# Replacements in an antibody Fv against the biofilm growth-associated repressor

The target is the biofilm growth-associated repressor from Pseudomonadota.

Target sequence: MNTYSDQDFESMAQALSALSHDNRLRIVHWLAKPEQHFPPQVDGDLVSDGVCVGFITEKIGLKQPTVTNHMKVLQEAGLVKSKRIKNWVFYKLQEDRLRHLLESVHVLTGSKHST

Starting Fv, numbered sequentially along each chain: VH: EVQLVESGGGLVQPGGSLRLSCAASGFEFSDYAMNWVRQAPGKGLEWVGEIGSANSKYTTHYAESVKGRFTISRDDSKNSLYLQMNSLKTEDTAVYYCARGSVPYFQTDDEEENEAPWGQGTTVTVSS VL: DIVMTQTPLSLSVTPGQPASISCKSSQSLLNVFGVIDLNWVLQKPGQSPQRLIYEASKRDSGVPDRFSGSGSGTDFTLKISRVEAEDVGVYYCMQYKNPRTFGQGTKLEIK

All structures here are computer models, and the binding outcomes are predicted from them rather than measured.

## Trial 1: VH N to E at position 55

VH N55, in CDR-H2, rests against target E76 and hydrogen bonds to it. With glutamate there, the Fv is expected to be a weaker binder, so the starting design remains the parent sequence.

VH E55 still meets target E76, but the hydrogen bond gives way to two neighboring negative charges, which probably repel. VH T108 also loses a hydrogen bond to target S82.

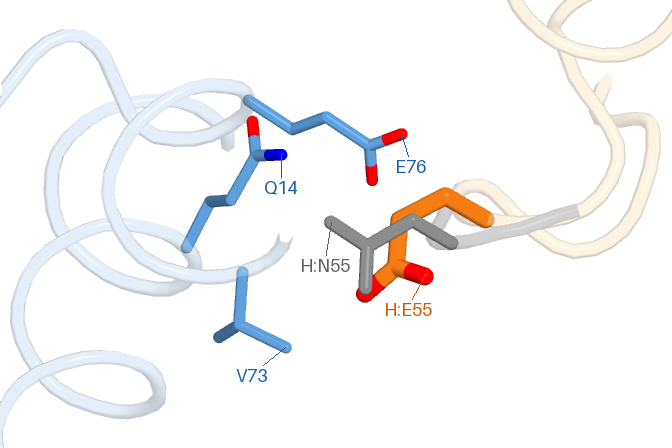
VH N to E at position 55, with the old side chain gray, the new one orange, and target Q14, V73 and E76 blue. These views use one predicted model apiece and draw its polar contacts as dashes; some don't hold up in repeat predictions, and the text doesn't count them.

## Trial 2: VH D to H at position 31 and Q to H at 107; VL E to W at 55 and N to T at 98

VH D31 and VL E55 form salt bridges with target K72 and R97, respectively. VH Q107 hydrogen bonds to target Q75 and R97, and VL N98 touches target S5. This variant is expected to be a much weaker binder and is dropped.

The model cannot place it reliably. Removing two salt bridges is a plausible cause, though the four replacements cannot be separated.

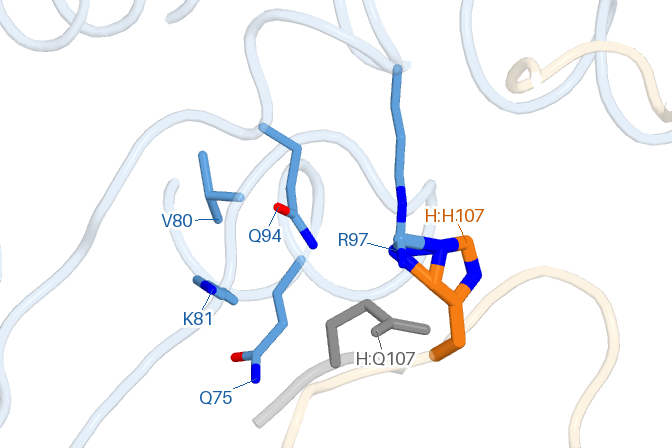
VH Q to H at position 107, near target Q75, K81 and R97.

## Trial 3: VL Y to S at position 96

VL Y96, in CDR-L3, hydrogen bonds through its backbone to target Q7. The serine version is expected to be a weaker binder, and the parent sequence stays.

Its placement is uncertain, and the contacts do not explain the result, since serine has the same backbone. The ring may help support the loop.

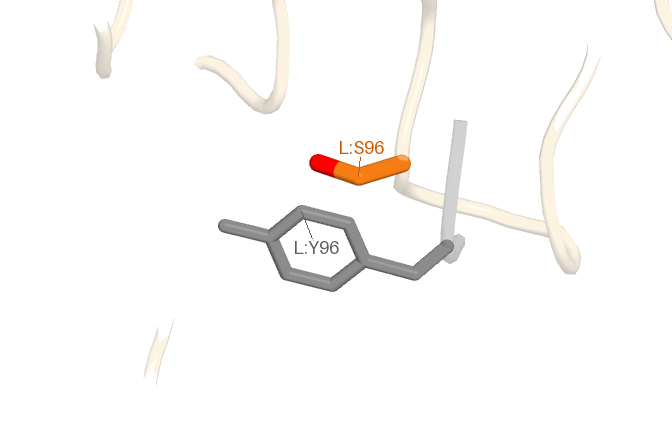
VL Y to S at position 96, with no target residue near enough to draw.

## Trial 4: VH T to L at position 108 and D to A at 109; VL E to G at 55 and R to N at 100

In CDR-H3, VH T108 and D109 hydrogen bond to target S82, and the aspartate pairs with target K81. VL E55 pairs with target R97, while VL R100 has no lasting contact. The result is expected to be a much weaker binder and is discarded.

No dependable complex emerges. Two basic target residues lose their acidic partners, which likely contributes.

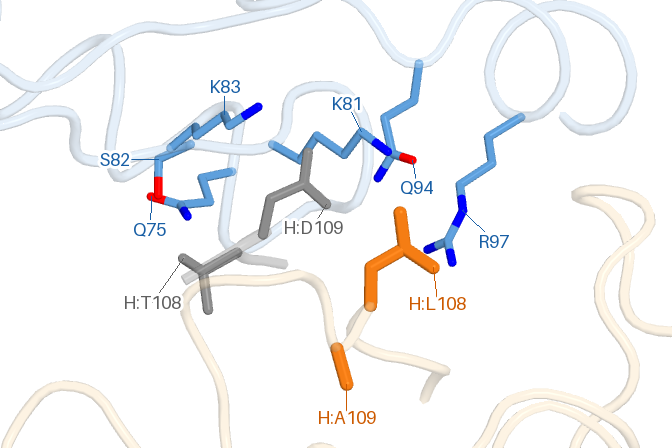
VH T to L at position 108 and D to A at 109, overlaid on the earlier pose near target K81, S82 and K83.

## Trial 5: VH D to W at position 109; VL F to Q at 33

VH D109 lies against target K81 and K83. VL F33, in CDR-L1, sits on target A15, R97 and L101. The double variant is expected to be a much weaker binder, so neither replacement stays.

Its binding position is unresolved. Losing a charge pair, making a hydrophobic contact polar, or both could be responsible.

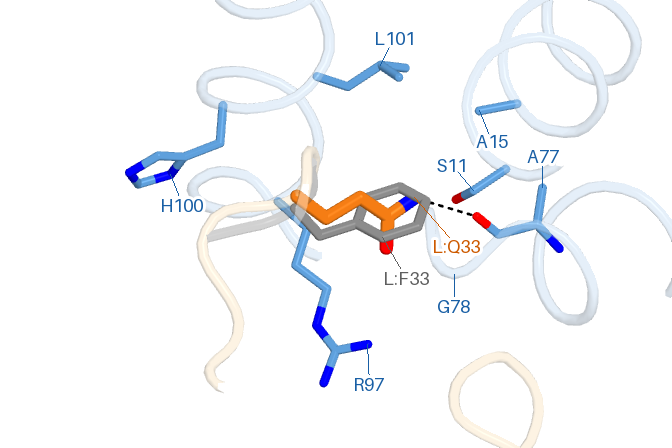
VL F to Q at position 33, near target A15, R97 and L101.

## Trial 6: VH Q to D at position 107 and T to D at 108; VL V to I at 32 and F to W at 33

VH Q107 and T108 hydrogen bond to target R97 and S82, respectively. VL V32 nestles among target D8, M12, L101 and S104, and VL F33 also touches L101. The combination is expected to be a weaker binder and is set aside.

The new contacts cannot be read with confidence. The larger VL side chains may crowd the target helices, but the aspartates could matter as much.

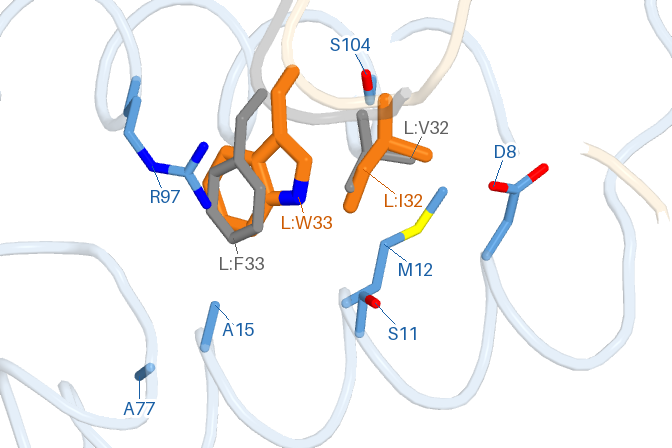
VL V to I at position 32 and F to W at 33, near target D8, M12, R97 and S104.

## Trial 7: VH N to S at position 55 and S to K at 56

VH N55 hydrogen bonds to target E76, whereas VH S56 has no regular partner. This pair is expected to make a stronger binder, which becomes the parent sequence.

VH S55 only grazes target Q14 and E76, but VH K56 hydrogen bonds to Q14, and VL F33 gains contact with target S11. Lysine's reach, and its positive charge near an acidic surface, may help, although neither replacement is tested alone.

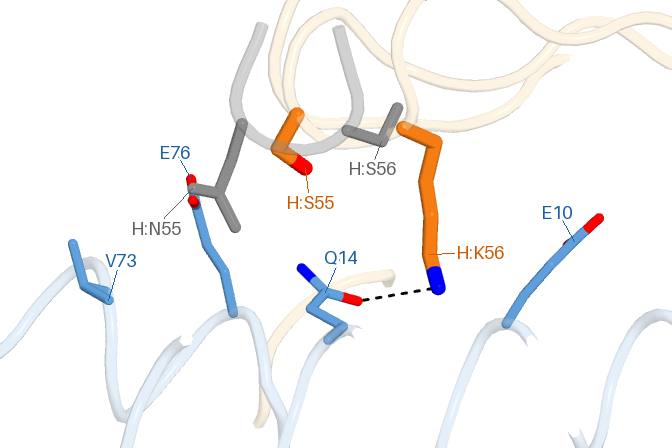
VH N to S at position 55 and S to K at 56, near target E10, Q14 and E76.

## Trial 8: VL F to V at position 33 and E to I at 55

VL F33 touches target S11, R97 and L101, and VL E55, in CDR-L2, forms a salt bridge with that same arginine. The variant is expected to be a much weaker binder than the parent sequence and goes no further.

The model finds no convincing arrangement. Taking both a ring and a countercharge away from target R97 is a likely reason.

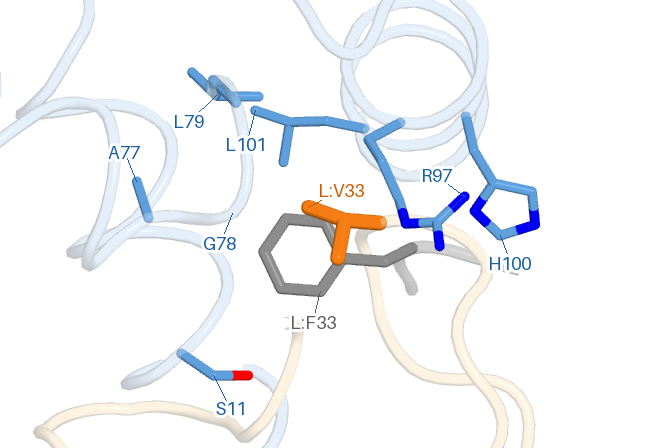
VL F to V at position 33, near target S11, R97 and L101.

## Trial 9: VH D to N at position 110

VH D110, in CDR-H3, hydrogen bonds to the backbone of target R84. With this single replacement, the Fv is expected to be a stronger binder and is carried forward.

VH N110 keeps that bond and settles against target K83 and R84. VH Q107 gains a hydrogen bond to target Q94, and VL K58 no longer sits near the like-charged target R97. An amide can both donate and accept hydrogen bonds, which may suit this strand despite its basic side chains.

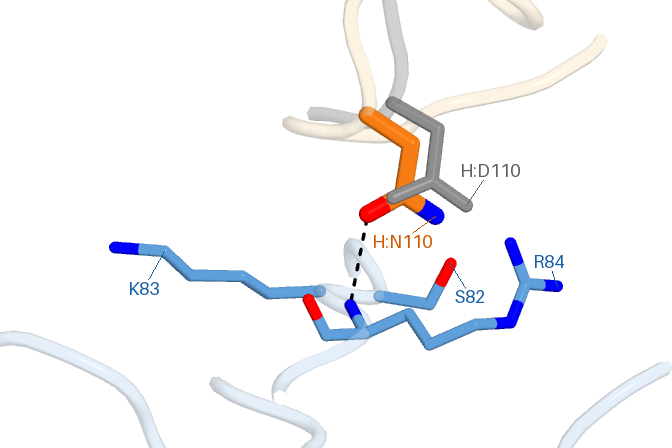
VH D to N at position 110, beside target S82, K83 and R84.

## Trial 10: VH D to F at position 109; VL E to D at 55

VH D109 and VL E55 form salt bridges with target K81 and R97, respectively. Replacing both is expected to give a weaker binder, and the parent sequence is retained.

VL D55 preserves its bridge. VH F109 keeps the packing and the backbone bond to target S82 but cannot pair with the lysine's charge, the likelier cause. VH Q107 and N110 also lose hydrogen bonds to target Q94 and R84.

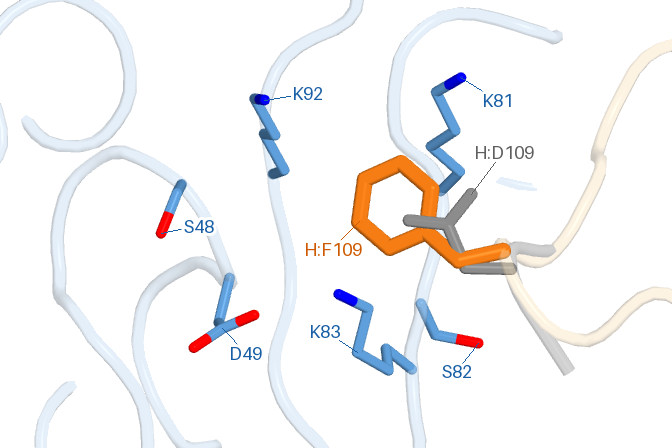
VH D to F at position 109, near target K81, S82 and K83.

## Trial 11: VH D to S at position 31, Y to I at 58, F to D at 106 and Q to D at 107

VH D31 pairs with target K72, VH Y58 makes no consistent contact, and VH F106 leans on target Q75. VH Q107 hydrogen bonds to target Q75, S82, Q94 and R97. This design is expected to be a much weaker binder and is not kept.

VH S31 and D107 only brush the target, while VH I58 and D106 have no stable contact. The unchanged VH D109 loses its hold on target K81 and S82, suggesting that CDR-H3 loosens from the strand.

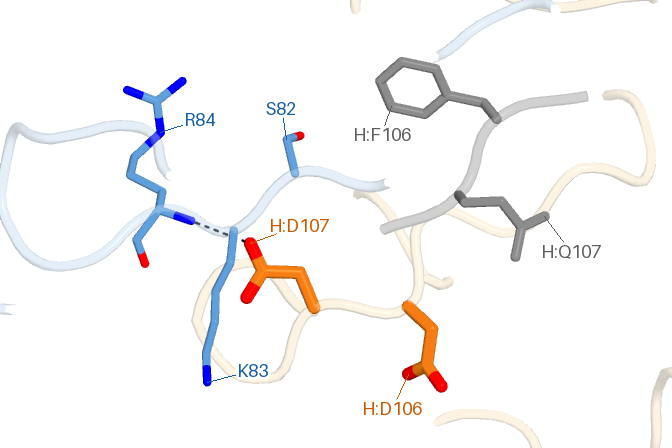
VH Q to D at position 107 and F to D at 106, near target S82, K83 and R84, with the old binder overlaid on the new pose.

## Trial 12: VH S to M at position 55, V to L at 103, Y to N at 105 and E to P at 111

VH S55 now rests on target E76, and VH Y105 skims target Q75 and E76. VH V103 and E111 lack steady contacts. The new Fv is expected to be a stronger binder and takes over as the parent sequence.

VH N105 hydrogen bonds to target S11 and Q14, although VH Q107 loses its bonds to target S82 and Q94. The other new residues make little or no contact. A compact amide may fit this polar helix face better than a ring, but proline could also help by stiffening the loop.

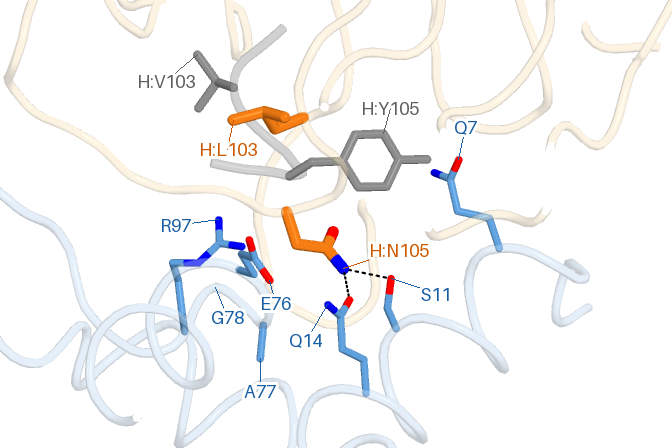
VH Y to N at position 105 and V to L at 103, near target S11, Q14 and E76.

## Trial 13: VH A to G at position 33, P to G at 104 and E to M at 115; VL R to Y at 100

None of these CDR residues touches the target consistently. The variant is expected to be a much weaker binder and is rejected.

The Fv shifts. VH M55 gains contact with target E76, but VH N105 loses its bond to target S11, and VH F106 leaves target Q75 and E76. The glycines may make the loops too flexible, though no replacement is isolated.

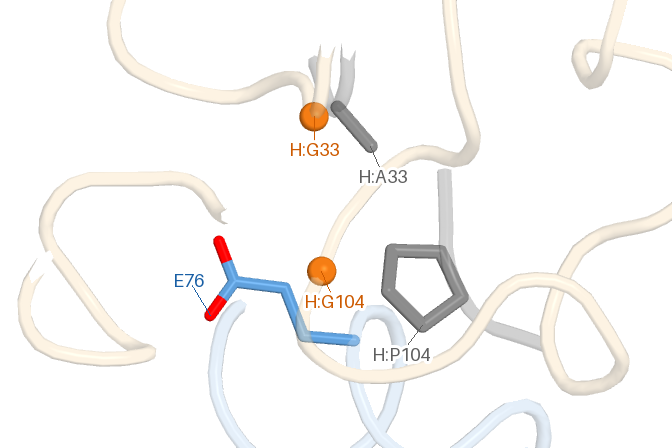
VH P to G at position 104 and A to G at 33, with target E76 and the old binder overlaid on the new pose.

## Trial 14: VH K to N at position 56 and N to D at 110; VL L to V at 30 and I to T at 36

VH K56 now just reaches target E10. VH N110 hydrogen bonds to target S82 and the R84 backbone, while VL L30 and I36 have no lasting contacts. Together the replacements are expected to yield a weaker binder, leaving the parent sequence in place.

VH D110 gains a salt bridge with target R84 but gives up both hydrogen bonds and contact with target K83. As in trial 9, the amide seems preferable, though the other replacements may contribute.

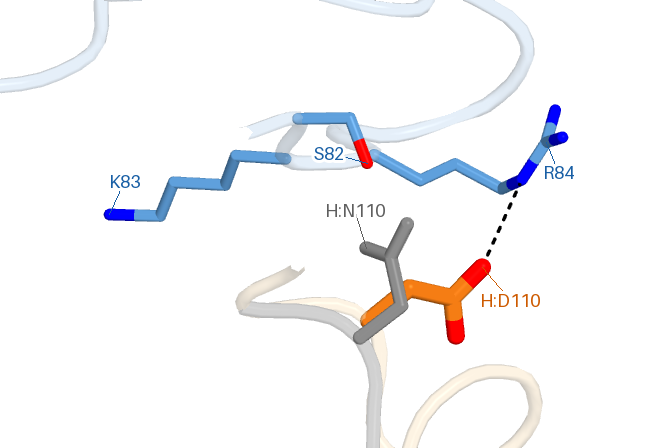
VH N to D at position 110, beside target S82, K83 and R84.

## The resulting design and what the target wants

The best design comes from trial 12: VH: EVQLVESGGGLVQPGGSLRLSCAASGFEFSDYAMNWVRQAPGKGLEWVGEIGSAMKKYTTHYAESVKGRFTISRDDSKNSLYLQMNSLKTEDTAVYYCARGSLPNFQTDNPEENEAPWGQGTTVTVSS VL: DIVMTQTPLSLSVTPGQPASISCKSSQSLLNVFGVIDLNWVLQKPGQSPQRLIYEASKRDSGVPDRFSGSGSGTDFTLKISRVEAEDVGVYYCMQYKNPRTFGQGTKLEIK

It carries VH M55, K56, L103, N105, N110 and P111 with an unchanged VL, and is expected to be a much stronger binder than the start. Its interface is modeled with confidence.

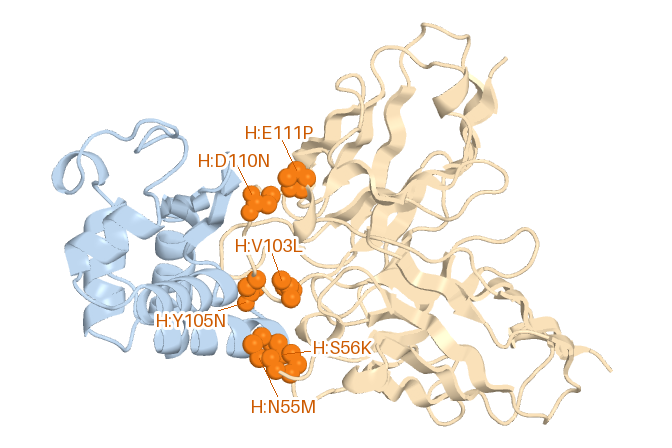
The final complex, with the target pale blue, the binder pale orange and side chains that differ from the start as orange spheres.

The predictions favor a CDR-H3 that follows target K81 to R84, with an acid at VH 109 and a neutral amide at VH 110, the only gain traced to a single replacement. Grouped replacements suggest a small polar side chain at VH 105 for target S11 and Q14, a ring at VH 106 for target Q75 and E76, and glutamine at VH 107. They also support keeping the hydrophobic VL V32 and F33 against target L101, and an acid at VL 55, although its salt bridge is not among the final contacts.

The predictions disfavor an acid at VH 55 beside target E76, serine at VL 96, and combinations that put aspartate at VH 107 or glycine at VH 33 and 104. Residues that never steadily touch the target may still position those that do.